# Substitutions in a minibinder against a Dasania cereblon family protein

The surface that this minibinder covered on its target, a cereblon family protein from Dasania, had two parts. One was a largely helical N-terminal stretch, with hydrophobic side chains bordered by aspartates. The other was a neighboring patch of strands and loops. The binder was a chain of 71 residues with three helices. All structures here were modeled, and all binding outcomes were predicted from them rather than measured.

Target sequence: MKTVDEMDFDSLLQGIDDGASPLVFCRCCHTPITSQHEQAIIGNNSHHRFTNPAGVNYHLRCFNNAHGCSITGPASEEYSWFAGYQWQLALCTECGEHLGWYYQYCRSSHSQRFFFGLIADRLMDQLG

Starting binder sequence: NPLSEEEQLERLREFLERLFEKALPAFKTSKGPEVKYRARKIFDNLLQNLSDPEFRELVREYRRELMERMQ

Modelled complex:
Amino acid sequence: MKTVDEMDFDSLLQGIDDGASPLVFCRCCHTPITSQHEQAIIGNNSHHRFTNPAGVNYHLRCFNNAHGCSITGPASEEYSWFAGYQWQLALCTECGEHLGWYYQYCRSSHSQRFFFGLIADRLMDQLG
Amino acid sequence: NPLSEEEQLERLREFLERLFEKALPAFKTSKGPEVKYRARKIFDNLLQNLSDPEFRELVREYRRELMERMQ
Repeated sequence: MKTVDEMDFDSLLQGIDDGASPLVFCRCCHTPITSQHEQAIIGNNSHHRFTNPAGVNYHLRCFNNAHGCSITGPASEEYSWFAGYQWQLALCTECGEHLGWYYQYCRSSHSQRFFFGLIADRLMDQLG
Repeated sequence: NPLSEEEQLERLREFLERLFEKALPAFKTSKGPEVKYRARKIFDNLLQNLSDPEFRELVREYRRELMERMQ
């Protein structure tokens, strides 16, 4: 955690003009969700495939942050694919499409305290 | 050179005002949705780095207002 004195506000403000980041978009409404620079390796891969109890297959892409998501619902460990992590739903902030899950480590400190596991076929890289 | 809590709050408020002054005109360009995303990123960064409840509440207040104006 930082004090206000330690924050580089001029650098933060220039982030409004950062057009170089390769954004990742909601496939349904095209709003920006995250960026390719946010890609996170969880375990030993940034991509994971899981099947839920109903037999639905998901291909997840993992990200450190997804600022275009709203995190909703109570945290749960039920059927969590990532040991030690609770999940909450991650929805597109603009259209409400279910894009995946927000994961938080539920015990003591851990090097990856949280991340987003987003459903790859509900995302788009580049709009054109 | 330590600042009092009141001085820190004033600096944070000044930054948030500058953020509004920069982000709103930029949002009205052809890349409005990308500007909105970048503004959300700045607010999330602040909330990940600040622990003081009063500072965090100020950030949330400004976030709510800016996101409302960016609809």

In the starting model, binder helix 1 laid L12, F15 and L19 along the hydrophobic strip formed by target F9, L12, L13 and I16. Binder R18 and K22 formed salt bridges with target D10 and D17, respectively. Helix 2 spanned both parts of the site, setting Y37 among target L23, P32, I33, T34 and H67. The following loop and helix 3 met the target's first few residues.

Each step modified the current lead, the best design up to that point, and was judged against it.

## Step 1: Q48H

In the presence of Q48H, predicted binding to the target appeared essentially unaffected. Binder Q48, on helix 2, had hydrogen-bonded to target N65, whereas the histidine only grazed target M1 and F114. That bond therefore seemed to contribute little, as often happens when water can satisfy the same polar groups. The starting design remained the lead.

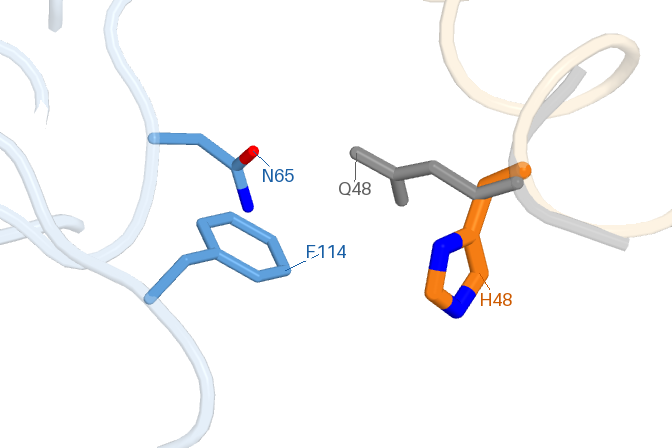
Q48H with target N65 and F114, showing the old side chain in gray, the new one in orange and target residues in blue. In every panel, a dashed line is a polar contact in that particular model; the text counts only contacts that most of the models share.

## Step 2: Y37Q/F55V

For the Y37Q/F55V variant, the interface was predicted to bind far worse. Binder Y37 had rested against the strand-and-loop patch, and F55, on helix 3, against target V4. The variant could not be placed reliably on the target, so its contacts were unknown. Removing both aromatic rings probably cost hydrophobic packing, although neither substitution was tested alone. The pair was discarded.

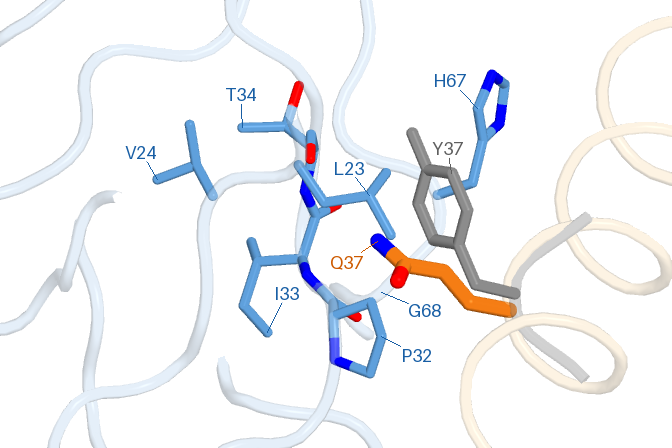
Y37Q, with the variant superimposed on the earlier pose, among target L23, P32, I33, T34 and H67.

## Step 3: K41Q/L46Y

The predicted outcome of K41Q/L46Y was a greatly destabilized complex. On helix 2, glutamine kept the lysine's contact with target H67, while position 46 switched from target M7 to V4. The binder shifted, separating its L3 and Q8 from target D5 and V4. The bulkier tyrosine may have displaced it, or the lost positive charge may have mattered. Neither substitution was kept.

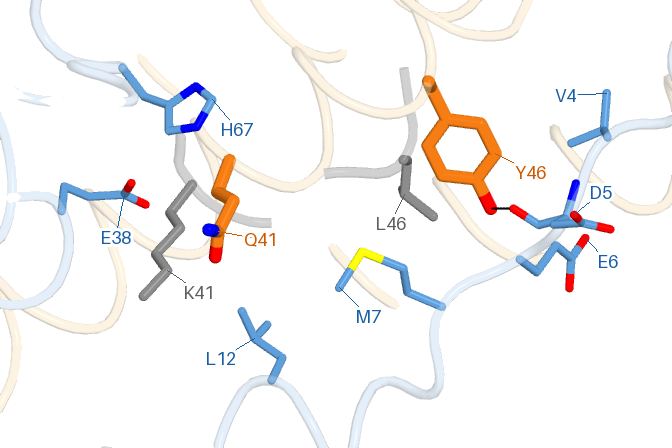
L46Y and K41Q with target residues including V4, M7, E38 and H67.

## Step 4: K41R

The predicted consequence of K41R was strengthened binding. Binder K41 had simply leaned against target H67. Arginine retained that contact and added a salt bridge with target D18 and a hydrogen bond to the backbone of target G15. Since both residues are positive, the gain likely came from arginine's longer reach and its guanidinium group, which can donate hydrogen bonds in several directions. Binder L46 and L50 lost contact with target M7, apparently an affordable cost. The K41R variant became the current lead.

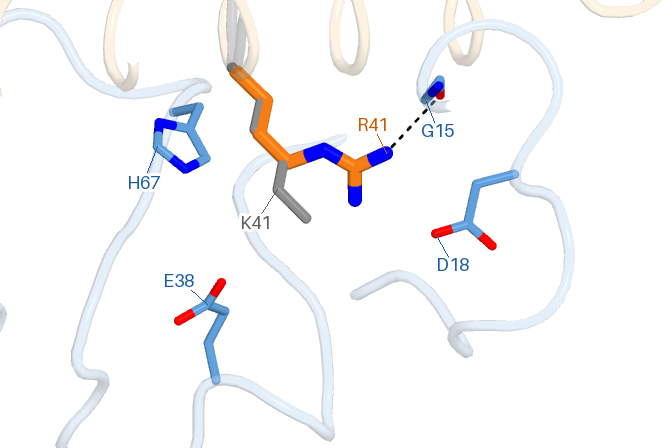
K41R with target G15, D18, E38 and H67.

## Step 5: A26G/Q48M

With A26G/Q48M present, computed binding appeared sharply diminished. Binder A26, on helix 1, had only brushed target I16, and glycine made no lasting contact. Methionine gave up the bond to target N65 and scarcely reached target F114. Elsewhere, binder R40 stopped resting on target H67, while binder L50 regained target M7.

Because Q48H had lost the same bond harmlessly, that loss was a poor explanation. Glycine's flexibility may have weakened helix 1, but the pair did not isolate that effect. Both substitutions were dropped.

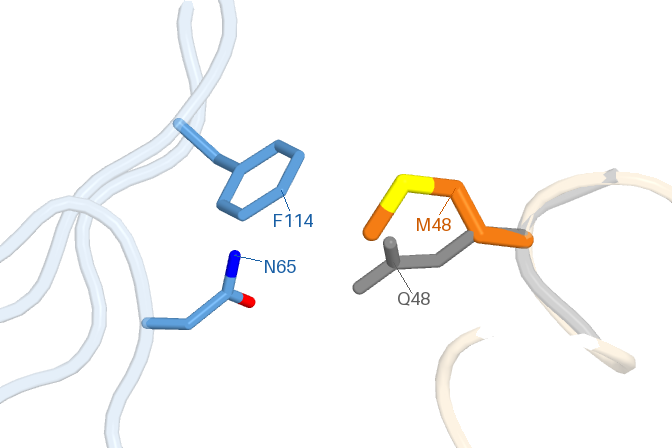
Q48M with target N65 and F114.

## Step 6: N1S/N49Q

For the N1S/N49Q variant, the modeled interface bound about as well as before. Serine gave the binder's previously unengaged first residue a hydrogen bond to target D5. On helix 2, glutamine preserved both the contact with target M7 and the bond to target K2, which ran between backbones and so needed no particular side chain. Binder I42 and L50 also picked up target G15 and M7, respectively. The added contacts brought no evident advantage, and the lead stayed unchanged.

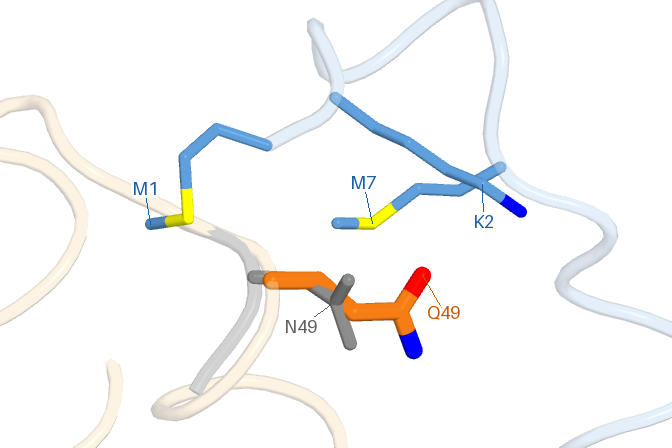
N49Q with target M1, K2 and M7.

## Step 7: S51A

The outcome of S51A was a complex of much the same predicted stability. In the loop after helix 2, serine and alanine both lay against target M1, suggesting that the hydroxyl was dispensable. Binder K36 lost its packing against target E94 without an apparent penalty. The current lead still carried K41R alone.

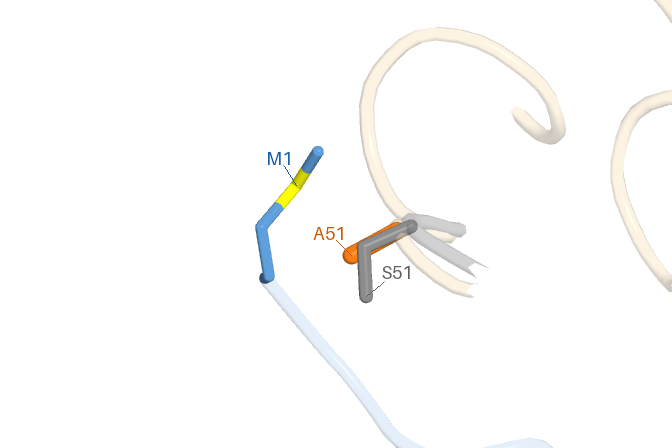
S51A with target M1.

## Step 8: K22R/Y37F

As a consequence of K22R/Y37F, predicted binding weakened. On helix 1, arginine reproduced the lysine's packing against target L13 and I16 and its salt bridge with target D17. Phenylalanine likewise kept the tyrosine's neighbors, and binder L50 regained target M7. The contacts thus did not explain the decline, and either the missing hydroxyl or the larger charged group could have been responsible. The pair was set aside.

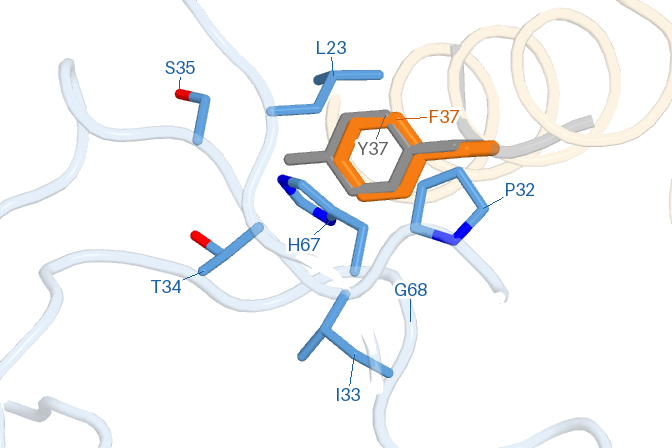
Y37F with target residues including L23, P32, I33, T34 and H67.

## Step 9: R38N/S51A

In the presence of R38N/S51A, predicted binding appeared enhanced. Binder R38, on helix 2, had stretched across target G15, I16 and D18 but, in the current lead, hydrogen-bonded only to the D18 backbone. Asparagine bonded to the backbone of each. Nearby, binder E34 gained bonds to target A20 and S21, while binder A51 kept the contact with target M1. Binder R40 and Q48 lost their bonds to target H67 and N65, and binder K36 its packing against target E94.

S51A alone had been neutral on the same lead, so R38N was the likely source of the gain. Its compact amide presumably fitted the exposed backbone where the target's helix gave way to a loop. Both substitutions joined K41R in the current lead.

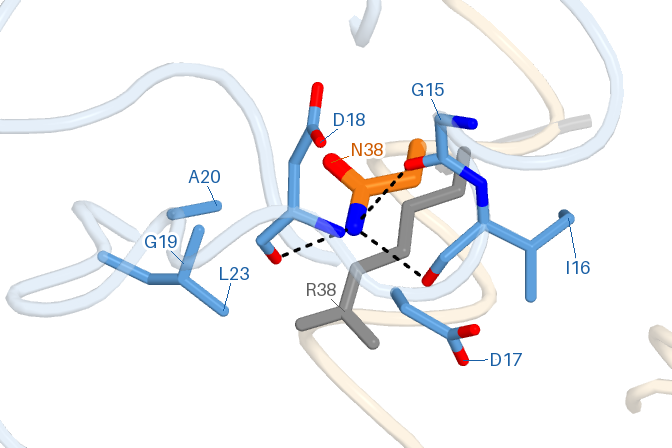
R38N with target residues including G15, I16, D18 and A20.

## Step 10: R41W

For the R41W variant, the interface was predicted to bind much worse. Tryptophan exchanged the arginine's links to target G15, D18 and H67 for packing against target L12, H37 and E38, with a hydrogen bond to the last. Binder R11 and P33 gained contacts, but binder L12 left target F9, and binder E34 lost its bonds to the target backbone. A rigid, neutral ring apparently could not replace a flexible cation beside target D18. Arginine was retained.

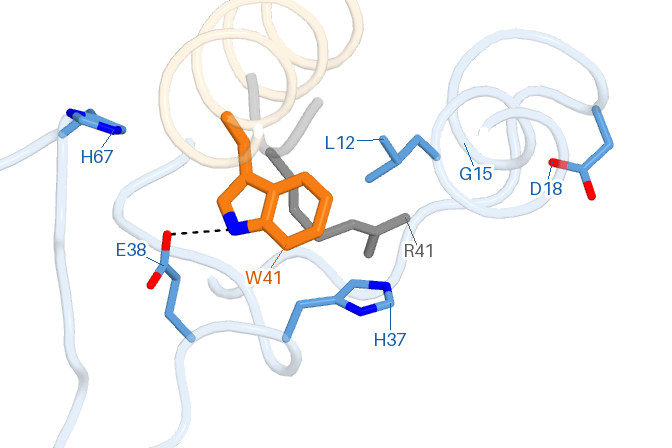
R41W with target L12, G15, D18, H37, E38 and H67.

## Step 11: L19F/Y37T

The computed outcome of L19F/Y37T was severe destabilization of the complex. Binder L19 had sat against target L13 and I16, and binder Y37 against the strand-and-loop patch. No dependable bound arrangement emerged for the variant. Threonine is much smaller than tyrosine and less favorable in helices, while phenylalanine might have crowded the hydrophobic strip, so either could have contributed. Neither was carried forward.

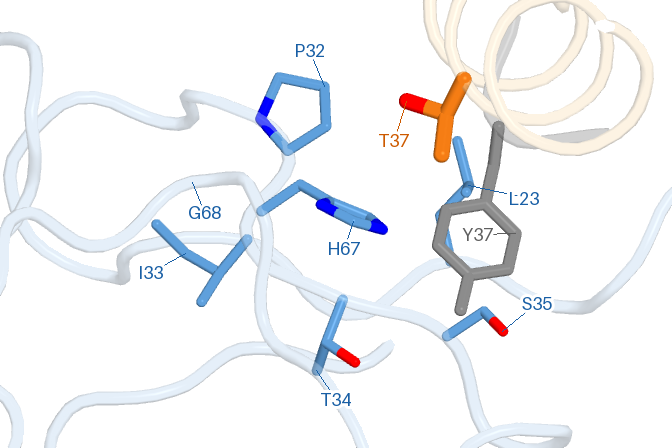
Y37T with target residues including L23, P32, I33, T34 and H67.

## Step 12: P2I/F15M

The consequence of P2I/F15M was weaker predicted binding. In the binder's opening loop, P2 had made only glancing contact with target D5, and isoleucine found no steady partner. On helix 1, F15 had spanned target F9, L12 and L13, of which methionine reached only F9. Binder L12 lost target F9 and binder E34 its bonds to the target backbone, although binder P33 and L46 gained contacts. Losing the broad ring was a plausible, unproven cause. The lead stayed as it was.

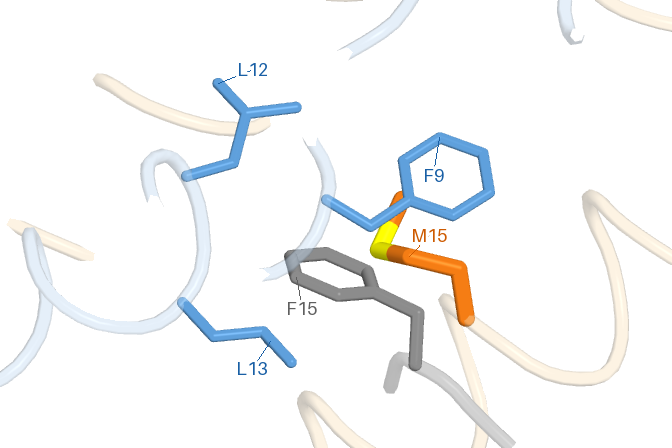
F15M with target F9, L12 and L13.

## Step 13: L50D

With L50D present, modeled binding appeared diminished. Binder L50, in the loop after helix 2, had lightly touched target M1, K2, V4 and M7, while aspartate only skimmed M1. Binder Q8 and R41 also lost their bonds to the backbones of target V4 and G15. A charge probably suited these mostly nonpolar surroundings poorly, with effects that spread beyond the loop. Leucine was kept.

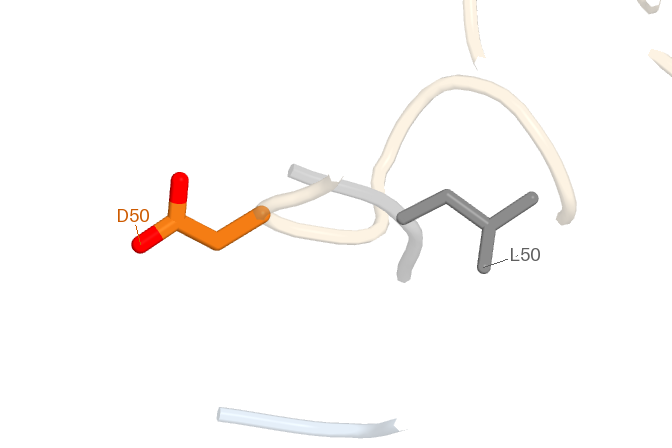
L50D, with the old binder superimposed on the new pose and no target residue near enough to be drawn.

## Step 14: F55W

For the F55W variant, the interface was predicted to bind much as before. The larger ring on helix 3 kept target V4 and also reached target T3. Binder I42 and L50 gained packing against target L12 and V4, and binder A51 formed a backbone bond with target K2. The position seemed to have room for a bigger aromatic residue without rewarding it, and the substitution was not adopted.

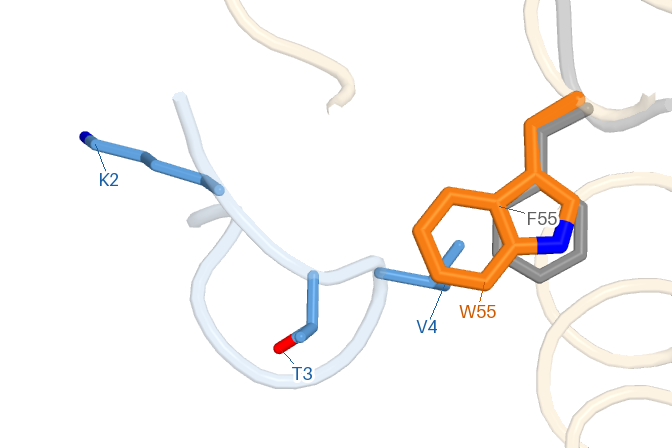
F55W with target K2, T3 and V4.

## Step 15: L12Q/A51E

The predicted outcome of L12Q/A51E was a far less stable complex. Binder position 12 moved from target F9 to V4, while glutamate at 51 stayed against target M1. The whole binder shifted: its R11 paired with target D5 and its F15 reached target V4 and M7, but its L3 and Q8 lost their contacts. A polar amide was probably a poor partner for the target's F9 ring, though the added charge could also have contributed. Both were rejected.

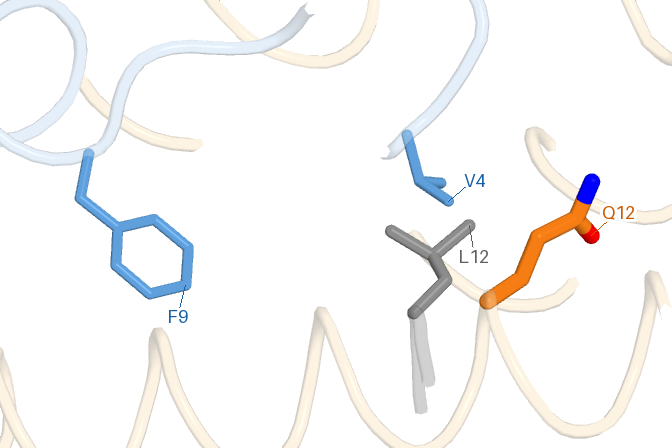
L12Q with target V4 and F9.

## Step 16: L12I/P33I

The expected consequence of L12I/P33I was weakened binding. Like glutamine, isoleucine at binder position 12 met target V4 instead of F9. On helix 2, isoleucine at 33 settled against target F25 and P32, which proline had hardly reached. Binder R11 gained a salt bridge with target D5, but binder Q8 and E34 lost bonds to the target backbone. Leucine's shape may have mattered as well as its hydrophobicity, although P33I could not be ruled out. Neither entered the lead.

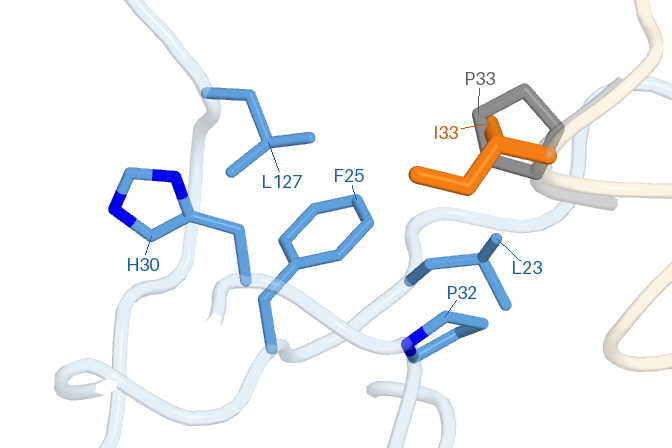
P33I with target residues including L23, F25 and P32.

## Step 17: L19F/E34L

In the presence of L19F/E34L, predicted binding appeared greatly diminished. Phenylalanine kept the contacts with target L13 and I16. Leucine at 34 still met target L23, but its side chain could not hydrogen-bond to target A20 or S21. Binder K31 and V35 engaged target D17, while binder R41 lost its salt bridge with target D18. The lost polar links offered one explanation, yet L19F had also been part of the steep decline in step 11. The pair was discarded.

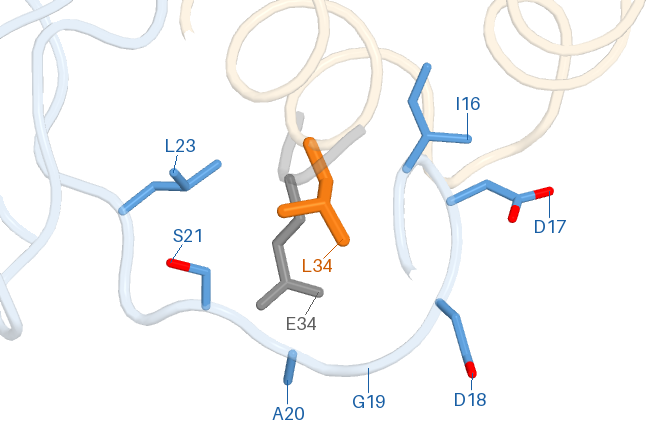
E34L with target residues including D18, A20, S21 and L23.

## Step 18: R41T

For the R41T variant, the modeled interface bound far worse. Threonine retained target H67 but lost target G15 and D18, and binder E34 again lost its bonds to the backbone of target A20 and S21. Together with the lysine, glutamine and tryptophan results, this suggested that the position needed both positive charge and reach. Arginine remained.

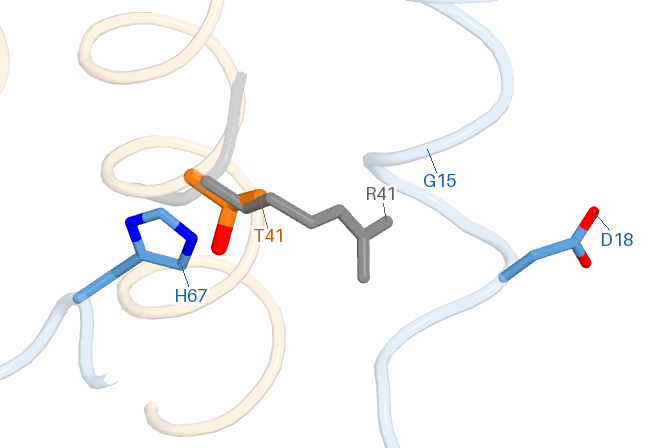
R41T with target G15, D18 and H67.

## The R38N/K41R/S51A design

The best design overall was the lead from step 9, carrying R38N/K41R/S51A. It was predicted to bind better than the starting design, and its interface was modeled with confidence.

Final binder sequence: NPLSEEEQLERLREFLERLFEKALPAFKTSKGPEVKYNARRIFDNLLQNLADPEFRELVREYRRELMERMQ

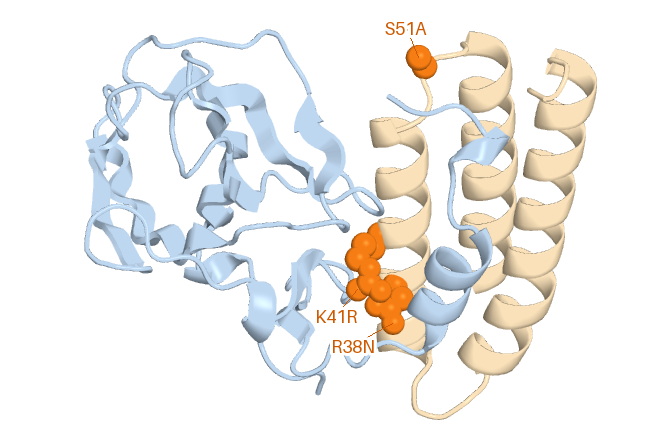
The whole final complex, with the target in pale blue, the binder in pale orange and the R38N, K41R and S51A side chains as orange spheres.

## What this target wanted from a binder

The predictions favored well-fitted polar side chains on helix 2, facing the target segment from G15 to S21. Arginine at binder position 41 reached target D18, asparagine at 38 matched the exposed backbone, and glutamate at 34 bonded to the adjoining loop.

They also favored keeping binder L12, F15 and L19 against the hydrophobic strip and Y37 against the strand-and-loop patch, although that evidence came from paired substitutions. The flanking salt bridges of binder R18 and K22 persisted in the final model. Leucine was preferred over aspartate at binder position 50, while Q48H, N1S/N49Q, S51A and F55W were tolerated.

The predictions argued against neutral residues at binder position 41, and against variants that removed the rings at 15 or 37 or the polar group at 34. Added contacts alone were a poor guide, especially when the binder gave up its hold on target F9 or on the loop around target D18 to make them.